# Antibody side chains at the surface of a PqqD family protein

The target is a PqqD family protein from Nitrobacteraceae, or possibly one domain of it.

Target sequence: MKSCVVFRPNPPKLFMLNLNAWLIFELCDGSSPDHVAQRYRKSVADQMSEREADRHLTIGIKNLHDQGLIELKVTD

The binder is an antibody Fv with a heavy chain (HC) and a light chain (LC).

Starting design: VH: QVQLVQSGAEVKKPGASVKVSCKAFGYTSTLYFIHWVRQAPGQGLEWVGWINIYDGQTRYAQKFQGRVTMTRDTSISTAYMELSRLRSDDTAVYYCARSEVIFFGILDSWGQGTMVTVSS VL: DIQMTQSPSSVSASVGDRVTIACQASQYIDSNLNWYQQRPGKAPQLLIYKAYILESGVPSRFSGSGSGTDFTLTINSLQPEDFATYYCQQGYSLRGTFGGGTKLEIK

Computed backbone of the complex, before any changes:
Amino acid sequence: MKSCVVFRPNPPKLFMLNLNAWLIFELCDGSSPDHVAQRYRKSVADQMSEREADRHLTIGIKNLHDQGLIELKVTD
Amino acid sequence: QVQLVQSGAEVKKPGASVKVSCKAFGYTSTLYFIHWVRQAPGQGLEWVGWINIYDGQTRYAQKFQGRVTMTRDTSISTAYMELSRLRSDDTAVYYCARSEVIFFGILDSWGQGTMVTVSS
Amino acid sequence: DIQMTQSPSSVSASVGDRVTIACQASQYIDSNLNWYQQRPGKAPQLLIYKAYILESGVPSRFSGSGSGTDFTLTINSLQPEDFATYYCQQGYSLRGTFGGGTKLEIK
Repeated sequence: MKSCVVFRPNPPKLFMLNLNAWLIFELCDGSSPDHVAQRYRKSVADQMSEREADRHLTIGIKNLHDQGLIELKVTD
Repeated sequence: QVQLVQSGAEVKKPGASVKVSCKAFGYTSTLYFIHWVRQAPGQGLEWVGWINIYDGQTRYAQKFQGRVTMTRDTSISTAYMELSRLRSDDTAVYYCARSEVIFFGILDSWGQGTMVTVSS
Repeated sequence: DIQMTQSPSSVSASVGDRVTIACQASQYIDSNLNWYQQRPGKAPQLLIYKAYILESGVPSRFSGSGSGTDFTLTINSLQPEDFATYYCQQGYSLRGTFGGGTKLEIK
């Protein structure tokens, strides 16, 4: 079993990320959503279809955002 | 699975306003856009605008700028489109459709449509 | 705004036929082209996004291709439920725009 421990400082909390959540967290580096999606699809191509990859990415990003681990901004 | 349910048909006179609602079911996040798209009888699809459910930011097609207002109430998962100074050529079915923040512009769920008839 | 041109505006075909619908963008949109099916009296439904990715539940007889400005939707072995109007739409800009539609009619 593989996981990553992440600390959120405000409010303080520790999170345990499974491999998928950890991968998604690392991909959210400020790149555009299209760029993140392309890299995620490539990373999981041997495990699932591109439609399934996009669904998993959406769920993972929602969860990370709801936990305060990433931010999402809409820019022109 | 997201389901979008719209308010019922409206009949209006020229010069009036109409406000259409779009309630989202089955989606617990606010990380999505609601787009409004209309279709006049026998015609194609025309984008009206969108609202970002998370922060309330809006963008309108130029032809509707000044006549359309899009709002939302996140406590009841509902988006609204209000179109003022109605004309007969505003007669159309008005659809709401969702796109997720990270897959912007991909309209993956649609409401059933709301017929708005503007007649003198 | 980005103009989307669909062709043909209508096509007549028989069950079992292969049909191809074209969509052209007025400027480069990479692969940000989506396809929708609208059956008579119904709301549109997403078929294909990002030019080639099938939405969940869409039969494999549907396929999409293209990038840049020229895109196609292909329906192999046409079925009775496929007689509908098809729209392309660009998701490249914040002001998404639709093609004029292609009506697929029974011959």

The site comprises a helical surface, with residues from P33 to R41 and from E50 to D66, and a C-terminal loop from L72 to D76. Numbering is sequential along each chain and follows no antibody scheme. Binder residues carry an HC or LC prefix, and unprefixed residues belong to the target.

All structures and outcomes here are computational predictions, and none rests on a measured affinity. Each mutant is made from the baseline, the best design so far, and compared with it.

## The flanks of the helical surface

With HC S29F applied, predicted binding to the target is reduced. The serine, in CDR-H1, rests against K62, whereas the mutant cannot be placed reliably on the target. A large ring may be hard to accommodate here, and the serine stays.

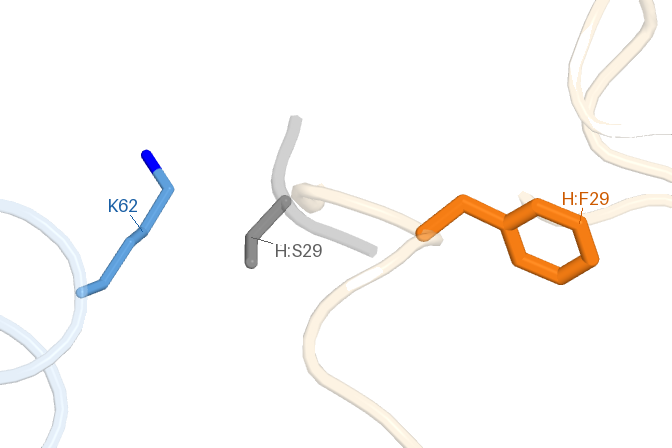
HC S29F near K62, overlaid on the baseline pose, with the old side chain gray, the new one orange and target residues blue. Each close-up shows one of several predicted models, with close polar atoms joined by dashes; the text counts only contacts that most of the models share.

The computed consequence of HC N52I, HC Q57Y and LC Y49R is weakened binding. The two original CDR-H2 residues only graze V74, while framework residue LC Y49 lies against R51 and D54 and hydrogen-bonds to the latter. Arginine might be repelled by R51, but the mutant has no dependable pose, and no single change can be blamed.

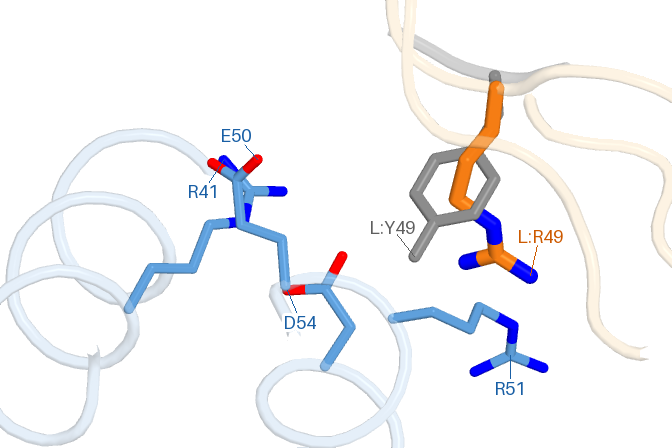
LC Y49R, overlaid on the baseline pose, with R41, E50, R51 and D54.

Given LC K50S and LC E55D, the model expects diminished binding. In the baseline, these CDR-L2 residues form salt bridges with D34 and R51, respectively. Serine removes one charge and aspartate shortens the reach of the other, so both pairs may suffer, although the mutant's placement is uncertain.

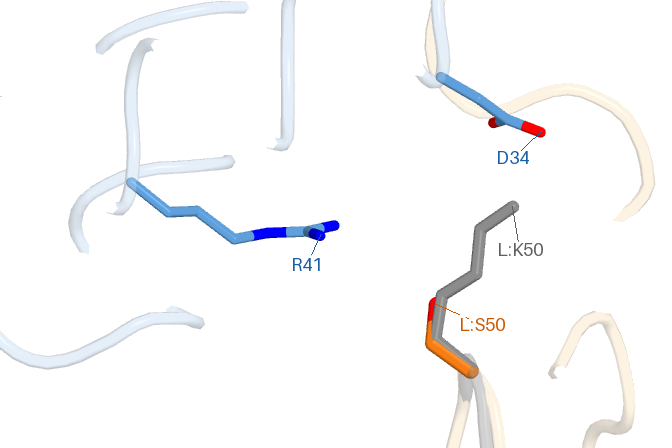
LC K50S, overlaid on the baseline pose, beside D34 and R41.

## CDR-H3 and the surrounding loops

With HC F104R applied, binding is predicted to be enhanced. The phenylalanine has no stable target contact, whereas arginine hydrogen-bonds to the backbone of T75. A long, flexible donor appears well suited to reaching the exposed backbone of this loop. The mutant becomes the baseline.

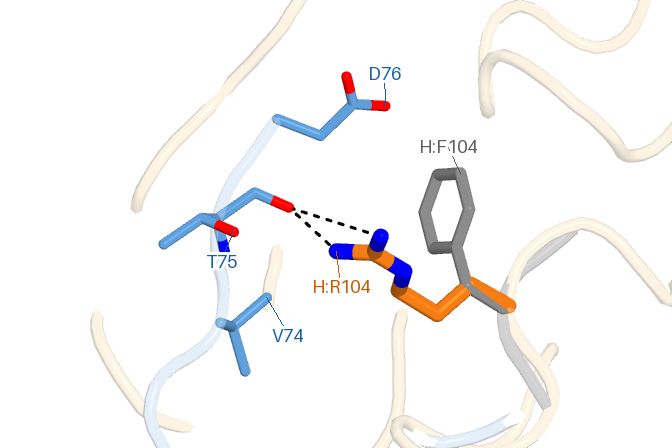
HC F104R beside V74, T75 and D76.

The modelled consequence of HC Y27E and HC F103Q is weaker binding. HC Y27 packs against and hydrogen-bonds to K62, and glutamate substitutes a salt bridge. HC F103 covers A37 and D54, but glutamine retains only D54. Elsewhere, HC E100 loses its packing against T58, and LC E55 its salt bridge with R51. The new charge pair apparently cannot repay these losses, and neither change is kept.

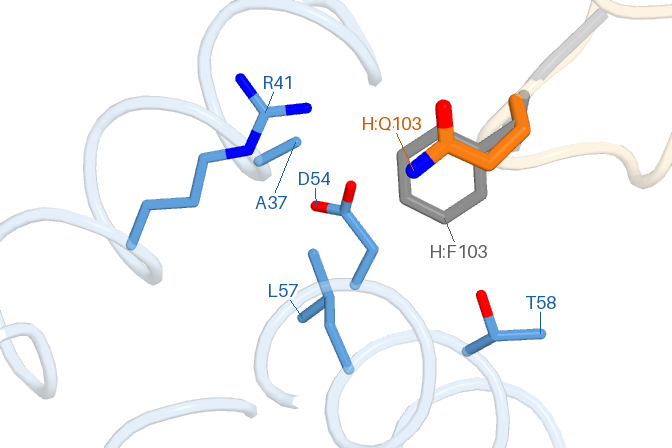
HC F103Q with A37, R41, D54, L57 and T58.

Given HC I102F and LC Y52R, the model expects improved binding. The isoleucine touches L57, T58 and I61; phenylalanine gives up T58 but extends across the nonpolar patch to P33 and V36. LC R52 replaces the tyrosine's hydrogen bond and packing at E50 with a salt bridge, although it approaches the like charge of R41. Either change could supply the gain, and both enter the baseline.

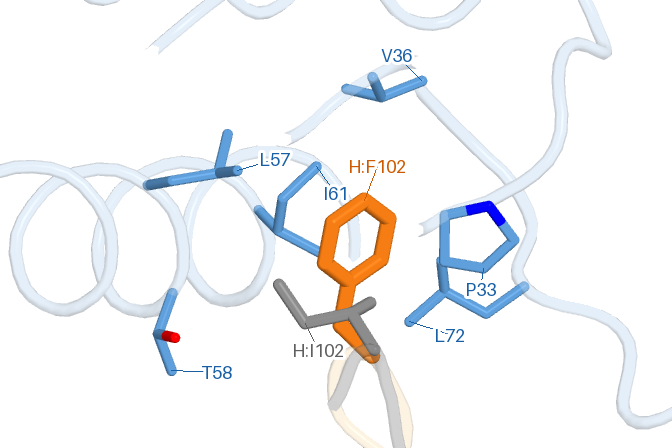
HC I102F among P33, V36, L57, T58, I61 and L72.

With HC F33W, HC E100H and LC L94F applied, predicted binding is greatly reduced. In the baseline, HC F33 rests on V74, HC E100 lies against T58, and LC L94 brushes V74 through D76. Three bulkier side chains may crowd the interface, but there is no reliable pose to confirm this.

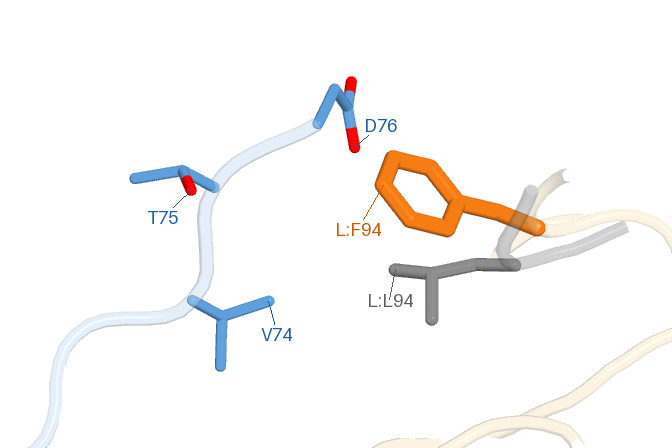
LC L94F near V74, T75 and D76.

The predicted consequence of HC S29W and LC E55Q is much weaker binding. Tryptophan still contacts K62, as serine does, while glutamine reduces the salt bridge with R51 to a hydrogen bond. Lost charge pairing and added bulk are plausible costs, though the contacts do not fully explain so large a decline.

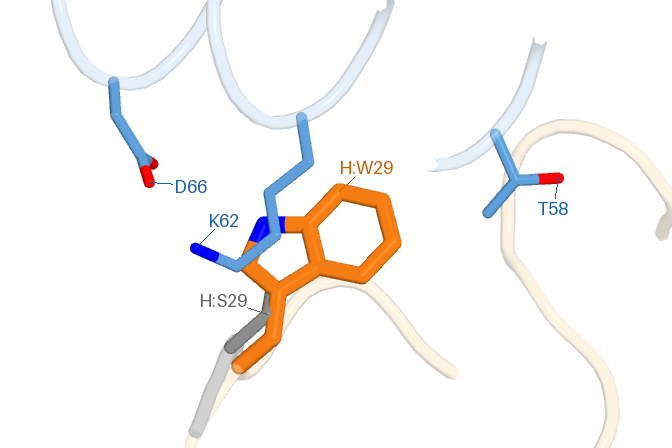
HC S29W with T58, K62 and D66.

Given HC E100T and HC F102Y, the model expects sharply diminished binding. The baseline glutamate contacts T58, and the phenylalanine lies among P33, V36, L57 and I61. Tyrosine would bring a hydroxyl into these nonpolar surroundings, and threonine has less reach than glutamate. Both explanations are tentative because the mutant's position is unresolved.

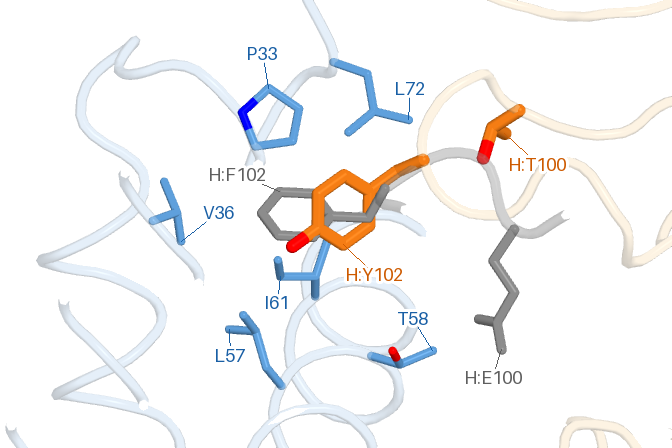
HC F102Y and HC E100T with P33, V36, L57, T58, I61 and L72.

## The C-terminal loop and the adjoining helices

With HC Y54K, LC L94Y and LC G96L applied, modelled binding is enhanced. HC Y54 packs against H65, which lysine scarcely reaches. In CDR-L3, LC Y94 settles against D76 where leucine only skims the loop, and LC position 96 makes no lasting contact before or after. The added packing is the most visible explanation, but it is not tested alone. All three changes are carried forward.

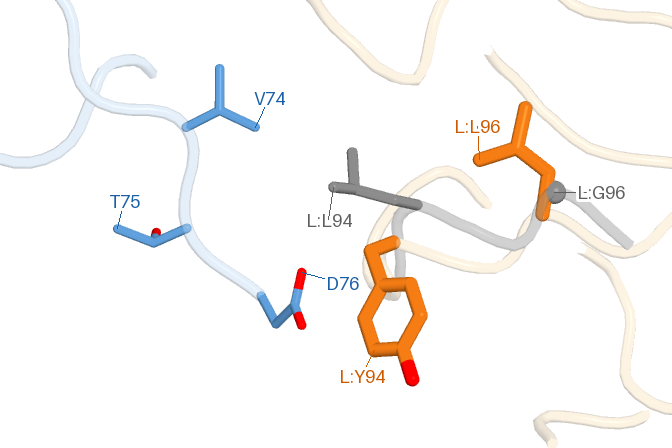
LC L94Y and LC G96L with V74, T75 and D76.

The computed consequence of HC L31G, HC F102K and LC E55K is severely weakened binding. Glycine removes a side chain that spans K62, H65 and L72. One lysine puts a charge where phenylalanine meets the nonpolar patch, and the other reverses the charge paired with R51. Each could be harmful, and the model finds no convincing arrangement for the complex.

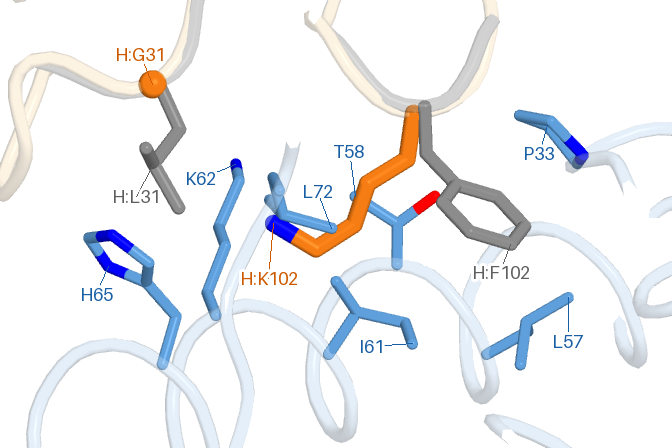
HC F102K and HC L31G, overlaid on the baseline pose, with P33, L57, I61, K62, H65 and L72.

Given HC V101Y, LC R52H and LC E55Q, expected binding is diminished. Valine only grazes L72 and V74, whereas tyrosine packs against both and hydrogen-bonds to the V74 backbone. However, LC H52 trades the E50 salt bridge for a hydrogen bond and packing, and LC Q55 nearly loses touch with R51. Losing two charge pairs probably outweighs the new loop contacts, and the baseline stands.

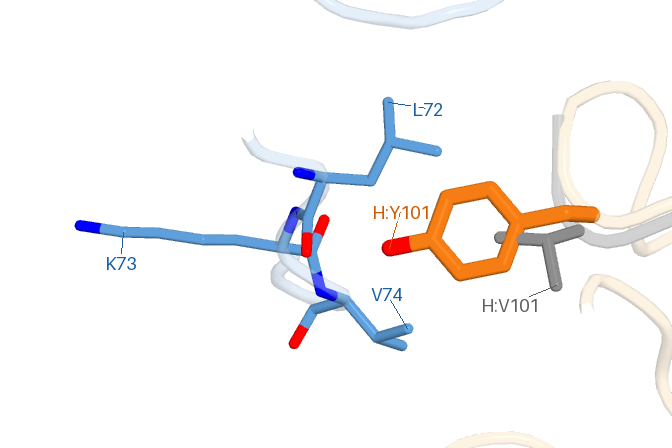
HC V101Y beside L72, K73 and V74.

With HC N52Y and HC F102I applied, predicted binding is enhanced. Tyrosine packs against V74, which asparagine hardly reaches, and HC Q57 now packs there too. The restored isoleucine releases P33 and V36 and regains T58. Better enclosure of V74 may account for the gain, although the two changes are not separated. Both pass into the baseline.

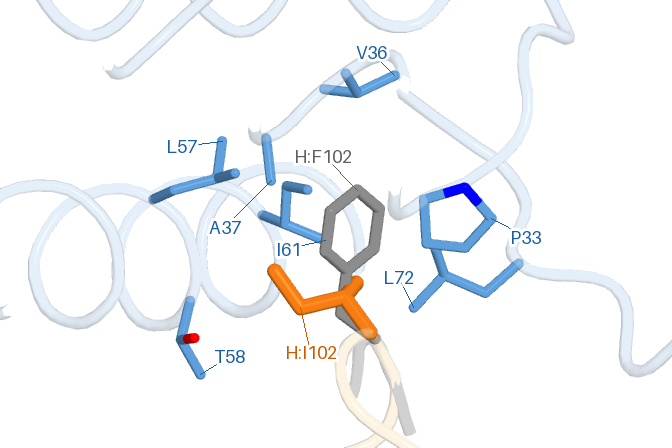
HC F102I among P33, V36, A37, L57, T58, I61 and L72.

The modelled consequence of HC L31Y is weakened binding. Tyrosine keeps the leucine's contacts with K62 and H65, adds D66 and hydrogen-bonds to both H65 and D66, but it loses L72. That nonpolar contact may be worth more than hydrogen bonds formed in competition with water, and leucine is retained.

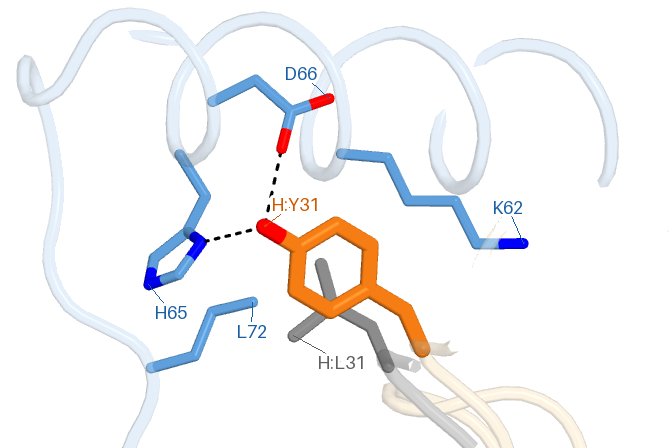
HC L31Y with K62, H65, D66 and L72.

Given HC F103N, LC L54E and LC Y94N, the model expects greatly diminished binding. HC N103 abandons the ring's packing against A37 and D54 and merely brushes T58, while LC N94 keeps little of the tyrosine's contact with D76. LC position 54 remains marginal to R51. Replacing two aromatic surfaces with small amides is the likely cost.

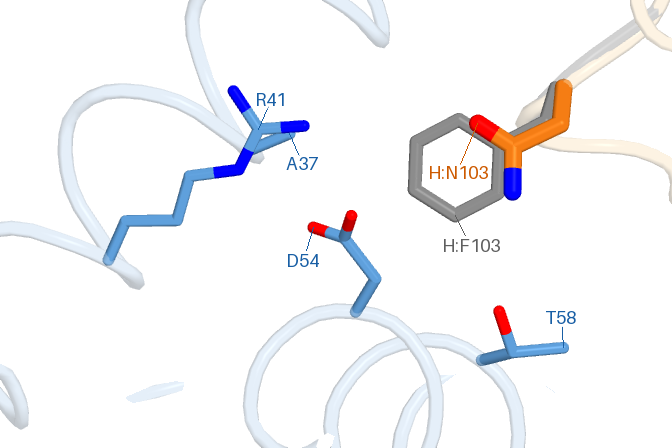
HC F103N with A37, R41, D54 and T58.

## The interface as a whole

The best design is the baseline formed by HC N52Y and HC F102I, and its predicted binding is far better than that of the starting design. It differs from the start by HC N52Y, HC Y54K, HC F104R, LC Y52R, LC L94Y and LC G96L.

Final design: VH: QVQLVQSGAEVKKPGASVKVSCKAFGYTSTLYFIHWVRQAPGQGLEWVGWIYIKDGQTRYAQKFQGRVTMTRDTSISTAYMELSRLRSDDTAVYYCARSEVIFRGILDSWGQGTMVTVSS VL: DIQMTQSPSSVSASVGDRVTIACQASQYIDSNLNWYQQRPGKAPQLLIYKARILESGVPSRFSGSGSGTDFTLTINSLQPEDFATYYCQQGYSYRLTFGGGTKLEIK

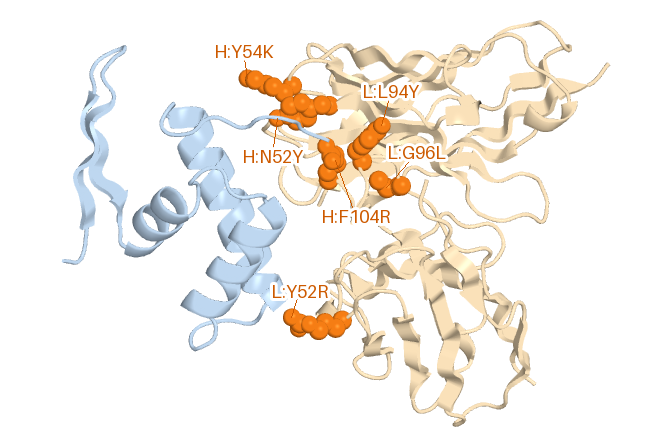
The final complex, with the target pale blue, the binder pale orange and side chains that differ from the start shown as orange spheres.

On the helices, the predictions favor nonpolar packing: HC I102 against L57, T58 and I61, HC F103 against A37 and D54, and HC L31 reaching from K62 and H65 to L72. Both isoleucine and phenylalanine at HC position 102 appear in improved designs. Complementary charges surround this core, with LC K50 facing D34, LC R52 facing E50 and HC E100 facing K62, while LC Y49 hydrogen-bonds to D54. Every mutant replacing LC E55 fares worse, although each carries other changes and the R51 salt bridge is not among the final contacts.

Along the C-terminal loop, the predictions favor aromatic side chains, with HC F33, HC W50 and HC Y52 around V74 and LC Y94 against D76. Two arginines add polar contacts, HC R59 with D76 and HC R104 with the T75 backbone. HC F104R is the only gain traced to a single change.

The predictions disfavor large rings at HC position 29 and tyrosine at HC position 31. On the less direct evidence of combined changes, they also disfavor polar or charged replacements at HC positions 102 and 103, and the removal or reversal of the CDR-L2 charges.